Studying a nanobody interface on a zinc ribbon domain-containing protein

How does a binder hold a surface that offers very little to grip? The target here is a zinc ribbon domain-containing protein from Gammaproteobacteria, and the sequence shown may be only one domain of it. The site is mostly loop, running from N38 to E47, with K9 and A10 beside it and G29, E30 and D33 contributed by helices. Its middle, P43 to A46, is small and largely nonpolar, so it has few side chains to hold on to. Charges sit around it: K9 is positive, while E30, D33 and E47 are negative. A binder has to cover the small residues closely, satisfy exposed backbone groups and match the charges.

Target sequence: MPTYDYHCKANNQIIEVKHSMKEKLETWGELCDKAKINIGNTPAGAEITRIITQCHVNTTSPPMKITDILPK

The binder is a nanobody, a single antibody domain that makes contact through three variable loops (CDR1, CDR2 and CDR3) and some framework residues. Numbers simply count along each chain shown, so they do not follow antibody numbering schemes.

Starting nanobody: DVQLQESGGGSVQAGGSLTLSCTASGLTVSRYDMGWYRQAPGKERELIATITNKGKPYYKDSVQGRFIITRDNTGDNTKSTVTLQMNRLKPEDTAVYYCNTFHPRTDEQTWGQGTRVTVSS

In silico complex, binder last:
């Protein structure tokens, strides 16, 4: 299964998960379910955004692709 | 604006149960997440249970299996009521419990006034 990176605006976390290309994760809760982590103090419905790795922006986040989108 | 009305709470001995209720009123309030936070003396406020606008619940690990959050939306999306059933209460559950709404797109939050829960051993 492909690997996808997601950013959650409410907590500024970036989480990497594997899921089918046909799936779309829309909320922090769904992302945490896939990553098998607890949602912590962030509301489960908080919006997440998939990070597209084909952008030509270097990231400081560790183990990322050569290029990445940074919502900075 | 979202308006919140909380009820429930009080004192109970360890092993007991309490039910908290919170009714949110407002335009399109059925589209907000709702949940419960708590704050014990000297500690930070923590999210303990939430239920999404689609009815999916999430729990903090320390309350999983003991607390049950449920949600009922009524009318034309202008009222939502959440209920927190708290079972097998422990002294460490003693805190002020706050009802919360969260708008998933704007991050707007509304907080209840807080409901004290005391669990004695």
């Amino acid at each position: 299964m492909p690997t996808y990176d997601y950013h959650c605006k409410a907590n500024n976390q970036i989480i990497e998960v594997k899921h089918s290309m046909k799936e779309k994760l829309e909320t922090w809760g769904e992302l945490c379910d896939k990553a098998k982590i607890n949602i912590g103090n962030t509301p489960a419905g908080a919006e997440i955004t998939r990070i597209i790795t084909q952008c030509h922006v270097n990231t400081t986040s560790p183990p990322m692709k050569i290029t990445d989108i940074l919502p900075k | 604006d979202v308006q919140l009305q909380e009820s429930g709470g009080g004192s109970v001995q360890a092993g007991g149960s309490l039910t908290l209720s919170c009714t949110a009123s407002g335009l399109t309030v059925s589209r907000y997440d709702m949940g419960w936070y708590r704050q014990a003396p000297g500690k930070e406020r923590e999210l303990i249970a939430t239920i999404t606008n689609k009815g999916k619940p999430y729990y903090k690990d320390s309350v999983q299996g003991r607390f049950i959050i449920t949600r009922d939306n009524t009318g034309d999306n202008t009222k939502s009521t959440v209920t927190l059933q708290m079972n097998r209460l422990k002294p460490e559950d003693t805190a002020v419990y706050y009802c919360n709404t969260f708008h998933p797109r704007t991050d707007e939050q509304t907080w209840g006034q807080g409901t004290r829960v005391t669990v004695s051993s």

In the starting model, binder F102 and P104 in CDR3 cover P43, G45 and A46 of the target. Binder Y58 in CDR2 lies among G29, D33, I39 and A44, and binder K56 forms a salt bridge with target D33. In CDR1, the side chain of the binder's own D33 hydrogen-bonds to the backbone of G45.

The structures and the rankings alike are computer predictions, and only experiments could confirm them. Each mutant below is compared with the current lead, which is the starting nanobody at first. A mutant that ranks better becomes the current lead; otherwise its replacement is dropped.

What happens when a polar CDR3 side chain becomes a large aromatic one, in the replacement Q109F? The mutant is predicted to be strongly advantageous, ranks far better and becomes the current lead. Q109 has no steady contact with the target, whereas F109 rests against P43. Binder D107 also gains a salt bridge with K9. A likely reason is that an aromatic ring suits a nonpolar proline better than an amide does, though the model cannot separate that gain from the new salt bridge.

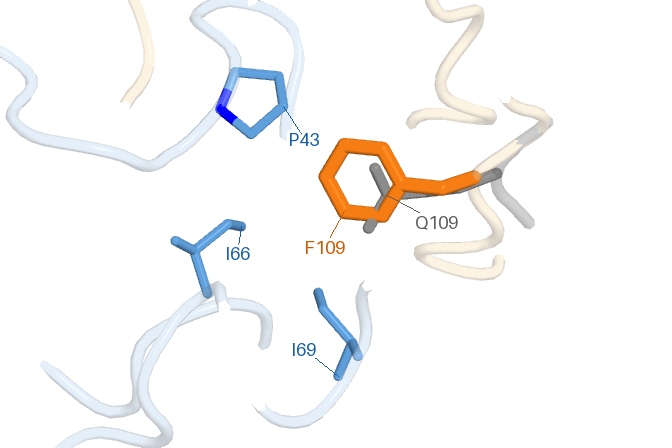
Close-up of Q109F with the old binder laid onto the new pose, showing the old side chain in gray, the new one in orange and target residues P43, I66 and I69 in blue. In every panel, a dashed line is a polar contact in that particular model; the description keeps to bonds found in a majority of the models.

Can a branched aliphatic side chain stand in for the phenylalanine in CDR3, as in F102I? This replacement is predicted to be very damaging, and the current lead stays. F102 lies against P43 and A46 of the target. For I102 the model settles on no trustworthy placement, so there are no new contacts to compare. Perhaps the flat ring covers this patch in a way that a branched chain does not.

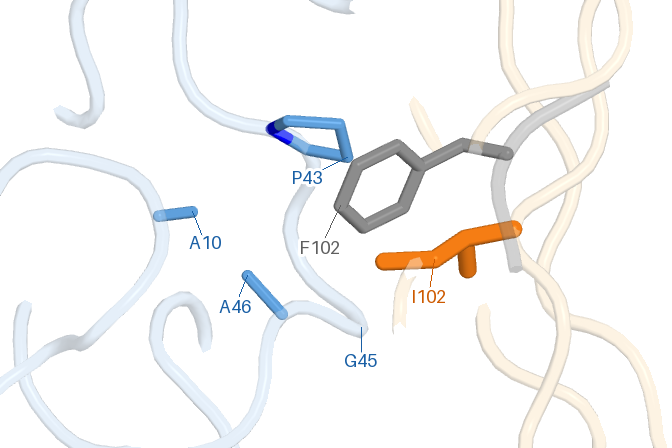
Close-up of F102I, with target residues A10, P43, G45 and A46.

What if the same position carries a long, positively charged side chain, F102R? The mutant ranks far worse, so F102 is kept. The ring's contacts with P43 and A46 have no reliable counterpart, because the predicted complex is too uncertain to read. A charged group is probably a poor match for a proline and an alanine.

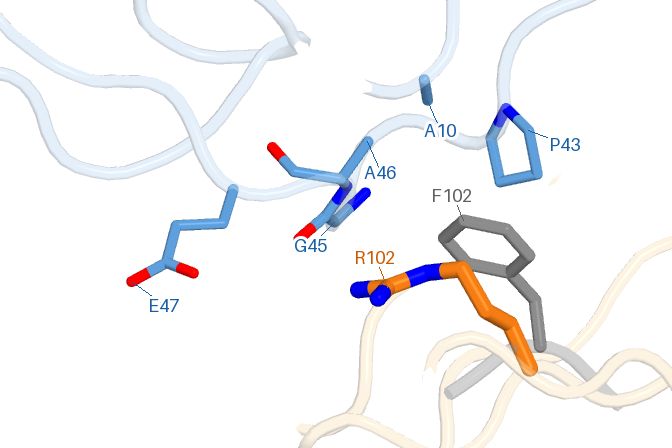
Close-up of F102R laid onto the earlier design's pose, with target residues A10, P43, G45, A46 and E47.

In CDR2, how does a small threonine compare with a bulky aromatic residue, T50F? The replacement is predicted to be very damaging and is not carried forward. T50 touches A44 of the target, and with F50 the prediction no longer gives a dependable pose. The likeliest problem is size, since a phenylalanine needs much more room than a threonine.

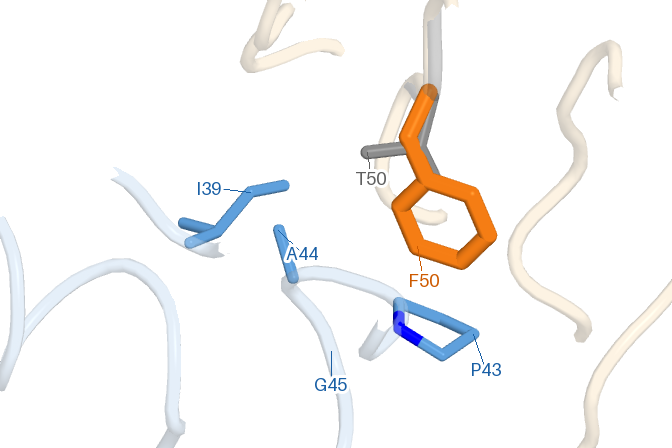
Close-up of T50F laid onto the earlier design's pose, with target residues I39, P43, A44 and G45.

Does a bulky side chain without a ring do any differently there, as in T50L? It also ranks far worse, and T50 remains in the current lead. Again the threonine's contact with A44 gives way to a placement the model cannot support. Leucine and phenylalanine are both larger and less polar than threonine, so either property could be at fault.

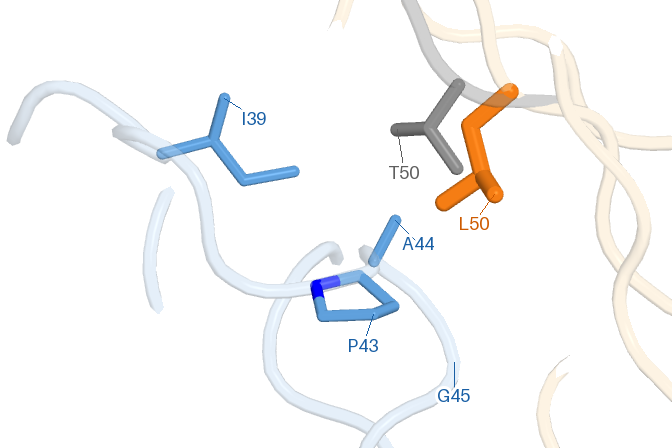
Close-up of T50L, with target residues I39, P43, A44 and G45.

Back at position 102 in CDR3, would a smaller, more polar ring serve, as in F102H? This mutant is predicted to be very damaging, and the current lead is unchanged. F102 covers P43 and A46, while H102 comes without a pose firm enough to interpret. Histidine is aromatic too, so its polarity or smaller ring may be what fits this nonpolar patch badly.

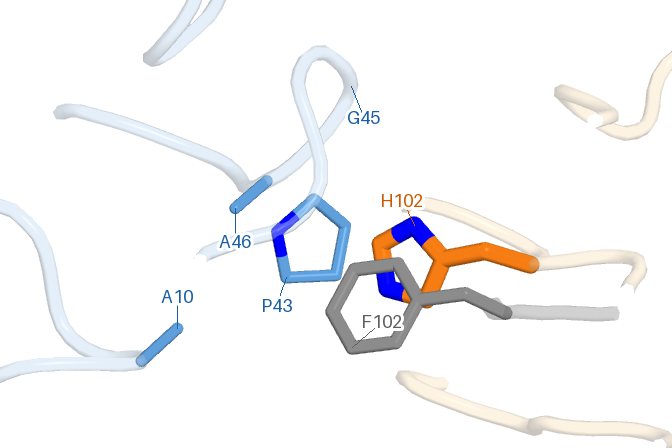
Close-up of F102H, with target residues A10, P43, G45 and A46.

What does CDR1 make of exchanging a small acid for a large aromatic residue, D33Y? The replacement ranks far worse and is dropped. In the current lead, the side chain of binder D33 hydrogen-bonds to the backbone of G45 on the target. No confident arrangement replaces it when Y33 is modelled. Tyrosine can also form hydrogen bonds, so its much greater size is the more plausible obstacle.

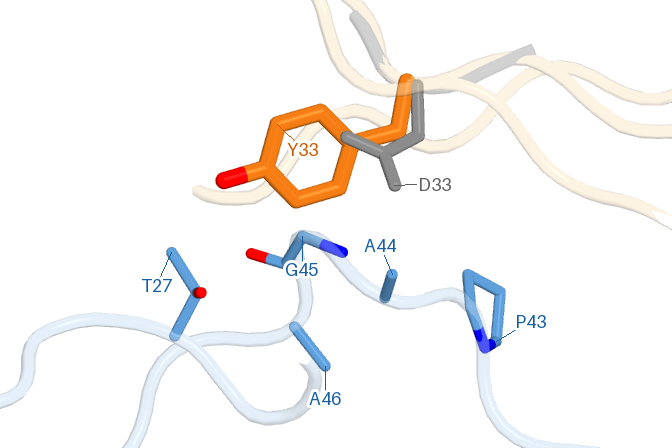
Close-up of D33Y laid onto the earlier design's pose, with target residues T27, P43, A44, G45 and A46.

How much does a single added hydroxyl matter at position 102, in F102Y? It is predicted to be tolerated: the mutant ranks about level with the current lead, which therefore stays. Y102 keeps the contacts with P43 and A46. Elsewhere, binder D61 gains contact with N38, while T52 loses A44, P104 loses its backbone hydrogen bond with E47, and D107 loses its salt bridge with K9. The retained ring may explain the tolerance, but the contacts do not show why those losses cost so little.

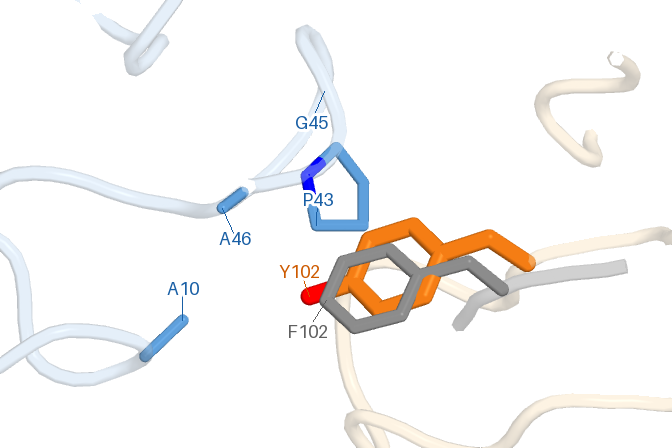
Close-up of F102Y, with target residues A10, P43, G45 and A46.

Can a second CDR2 threonine be enlarged to a greasy side chain, T52L? The mutant is predicted to be very damaging, and T52 is retained. Oddly, L52 still touches A44, just as T52 does, so the listed contacts do not account for the drop. Leucine's extra bulk may strain the fit in ways that a contact list misses.

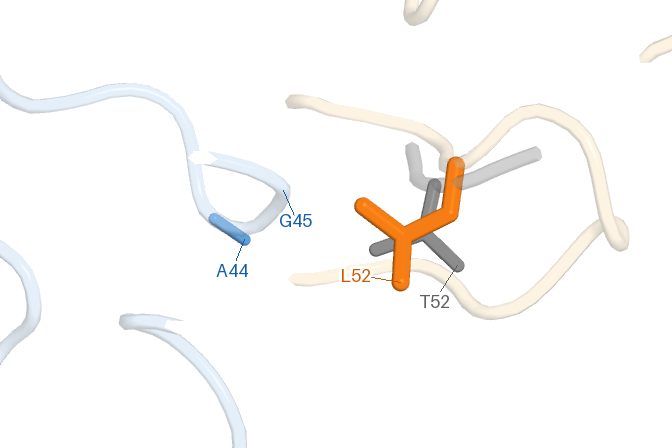
Close-up of T52L, with target residues A44 and G45.

What is the hydroxyl of the CDR2 tyrosine worth, if Y58F removes it and leaves the ring? This replacement ranks worse, and the current lead keeps Y58. The ring still lies against G29, D33, I39 and A44 of the target. What disappears are the side chain's hydrogen bonds to the backbone of G29 and to target D33, along with contact between binder L47 and I39. The lost hydrogen bonds offer the simplest explanation.

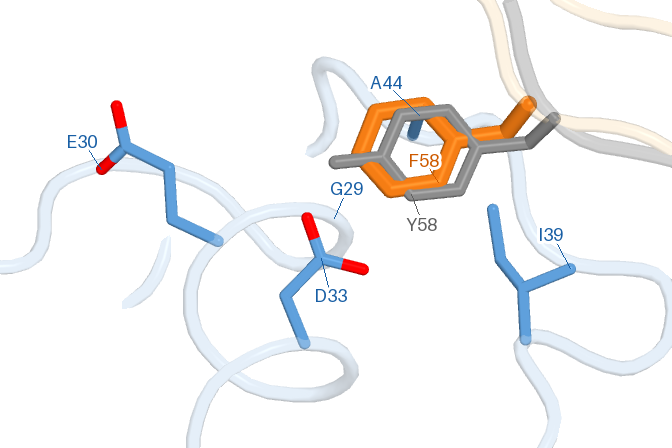
Close-up of Y58F, with target residues G29, E30, D33, I39 and A44.

And if both the ring and the hydroxyl go, in Y58L? The mutant is predicted to be very damaging, a larger drop than for phenylalanine, and it is not kept. Y58's hydrogen bonds and its broad contact with G29, D33, I39 and A44 have no dependable replacement, since the pose itself is uncertain. Leucine can offer neither the hydroxyl nor the aromatic surface.

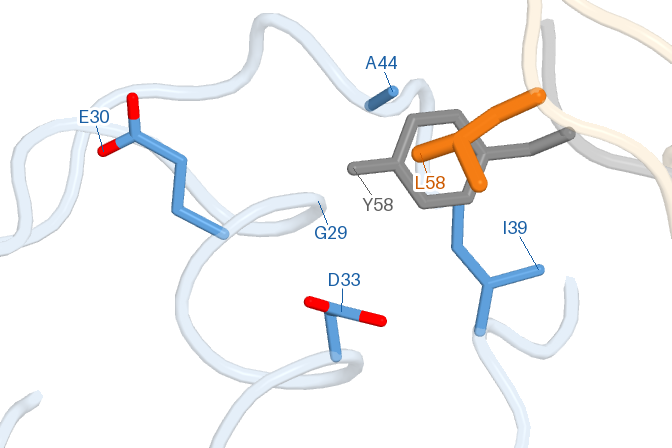
Close-up of Y58L, with target residues G29, E30, D33, I39 and A44.

What remains at position 102 when the side chain is removed altogether, F102G? This mutant ranks far worse, leaving the current lead in place. The contacts of F102 with P43 and A46 depend on its ring, and glycine has no side chain to supply them. The model finds no convincing pose for the result. Glycine may also make the loop more flexible.

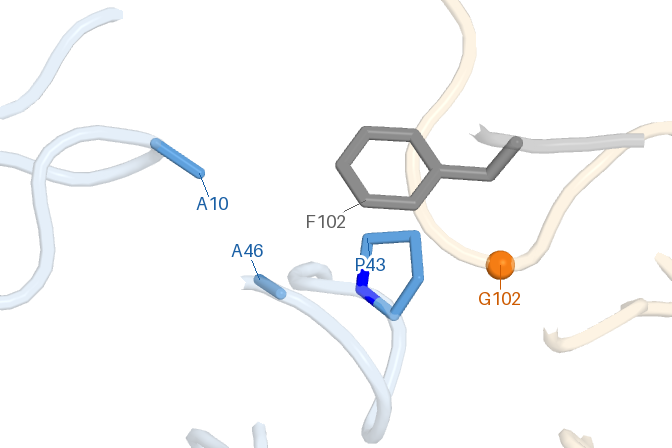
Close-up of F102G laid onto the earlier design's pose, with target residues A10, P43 and A46.

Is leucine, nonpolar and fairly large, an adequate substitute in F102L? The replacement is predicted to be very damaging, and F102 stays. As with isoleucine, the contacts with P43 and A46 cannot be traced in the mutant, because its placement is unreliable. Being nonpolar seems not to be enough here, which points towards the ring.

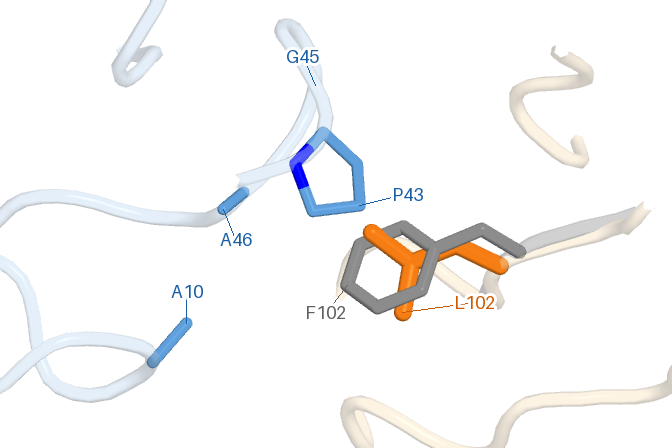
Close-up of F102L, with target residues A10, P43, G45 and A46.

Next in CDR3, what if a negative charge gives way to a small, neutral, polar side chain, D107T? The mutant is predicted to be advantageous, ranks better and becomes the current lead, now carrying both F109 and T107. D107 forms a salt bridge with K9 and touches A10; T107 gives up the salt bridge but lies against both residues. Binder D33 also gains contact with P43. Threonine's methyl group may suit A10 better than a charge does, though the contacts alone do not prove that this outweighs the salt bridge.

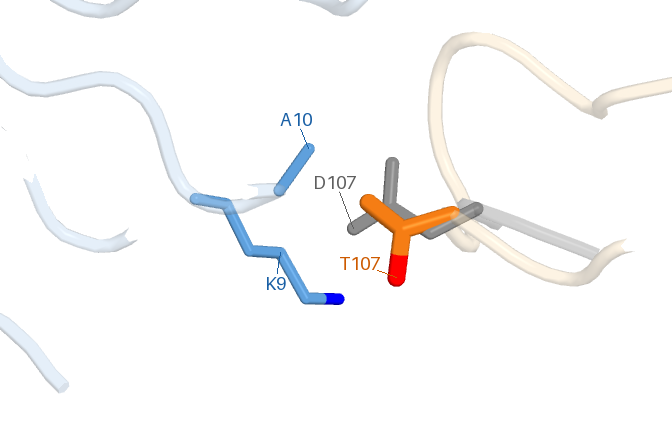
Close-up of D107T, with target residues K9 and A10.

Does Y58F fare any differently in this new background? It again ranks worse, and Y58 is kept. F58 still covers G29, I39 and A44, but loses contact with target D33 as well as the hydrogen bonds to that residue and to the backbone of G29. Meanwhile, binder D33 exchanges contact with P43 for contact with G45. The missing hydroxyl remains the likeliest cause.

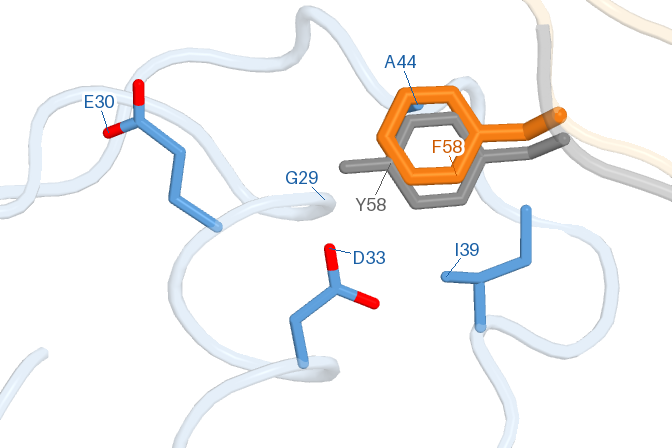
Close-up of Y58F in the later background, with target residues G29, E30, D33, I39 and A44.

Also in CDR3, can an aromatic ring take the place of a positive charge, R105F? The replacement is predicted to be damaging, so the current lead does not change. R105 forms a salt bridge with E47. F105 still lies against E47, and its backbone gains a hydrogen bond to K9, but the charge pairing is gone. Losing a positive charge opposite an acid is a reasonable explanation.

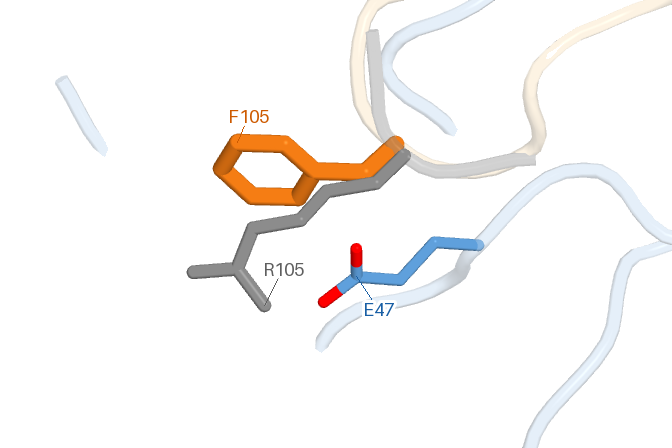
Close-up of R105F, with target residue E47.

How does the smaller branched side chain of valine do at position 102, in F102V? It ranks far worse, and F102 is retained once more. In this lead, F102 reaches A10 as well as P43 and A46, and the valine mutant yields no pose solid enough to show what replaces those contacts. Valine is probably too small to cover the same surface.

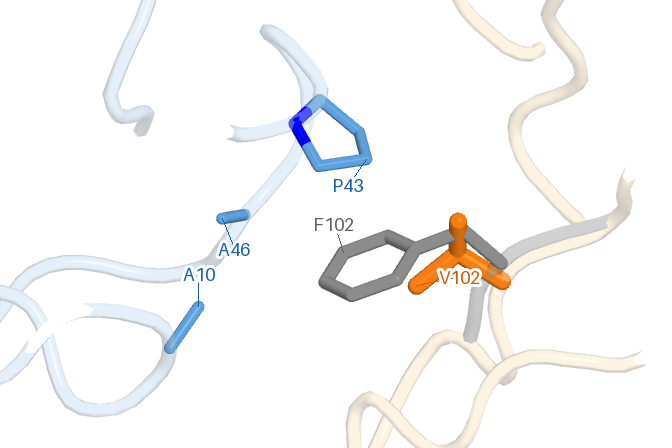
Close-up of F102V laid onto the earlier design's pose, with target residues A10, P43 and A46.

At position 107, what follows from trading threonine's hydroxyl for more hydrocarbon, T107I? The mutant is predicted to be very damaging, and T107 stays. I107 still touches K9 and A10, and the only listed loss is contact between binder D33 and P43. That seems too little to explain so large a drop. Isoleucine's greater bulk or lack of polarity may matter, but the contacts do not settle it.

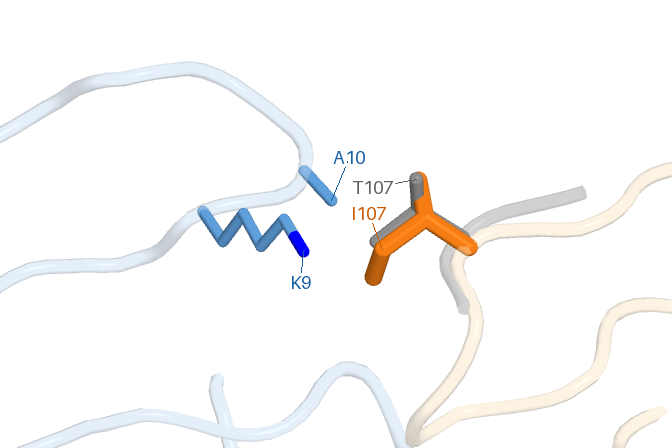
Close-up of T107I, with target residues K9 and A10.

If charge is what counts at position 105, does the other long, positively charged residue do as well, in R105K? The replacement is predicted to be neutral, ranking about the same, so the current lead keeps R105. K105 maintains the salt bridge with E47 and also rests against it. The shared positive charge is the natural explanation.

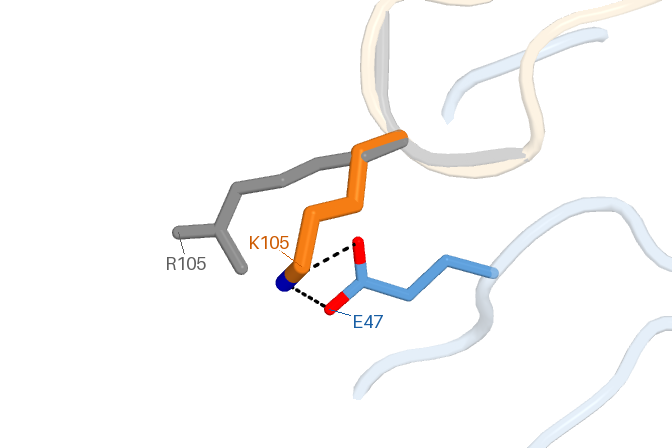
Close-up of R105K, with target residue E47.

The overall best design is therefore the starting nanobody with Q109F and D107T, and it ranks far better than the start. Its interface is predicted with only moderate confidence.

Final nanobody: DVQLQESGGGSVQAGGSLTLSCTASGLTVSRYDMGWYRQAPGKERELIATITNKGKPYYKDSVQGRFIITRDNTGDNTKSTVTLQMNRLKPEDTAVYYCNTFHPRTTEFTWGQGTRVTVSS

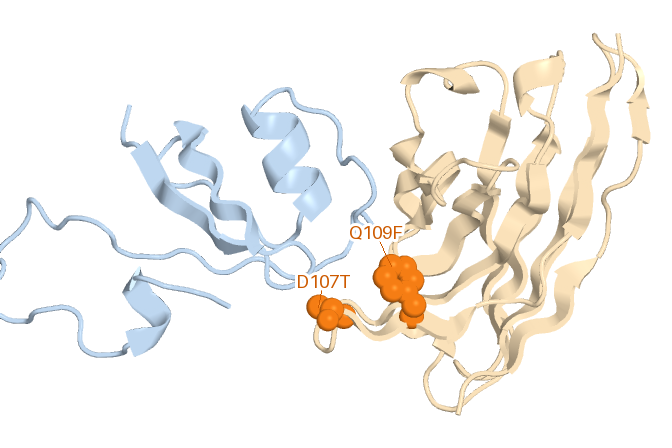
The whole final complex, with the target in pale blue, the binder in pale orange and the side chains that differ from the start as orange spheres.

What, then, does this target want from a binder? The predictions favor a large aromatic side chain at position 102, over A10, P43 and A46. Phenylalanine and tyrosine rank alike there, while histidine, arginine, glycine and the aliphatic residues tried all rank far worse. They also favor phenylalanine over glutamine at 109, against P43, although no other residue is tested there.

At position 58, beside G29, D33, I39 and A44, tyrosine is favored for its ring and hydroxyl together: phenylalanine ranks worse in both backgrounds, and leucine worse still. Position 105 calls for a positive charge facing E47, which arginine and lysine supply equally well. At 107, near K9 and A10, threonine is preferred to both aspartate and isoleucine, so a salt bridge with K9 appears helpful at most, not essential.

Close to A44 and G45, the predictions favor keeping side chains modest. Threonine at 50 and 52 and aspartate at 33 all outrank the larger residues tried, though size and polarity change together in those mutants. Binder residues Y37, L47, K56, D61 and P104 also make contacts in the final model, but none is replaced here, so their importance remains untested. The main things to avoid are bulk beside the small loop residues, the loss of the ring at 102, and the loss of positive charge opposite E47.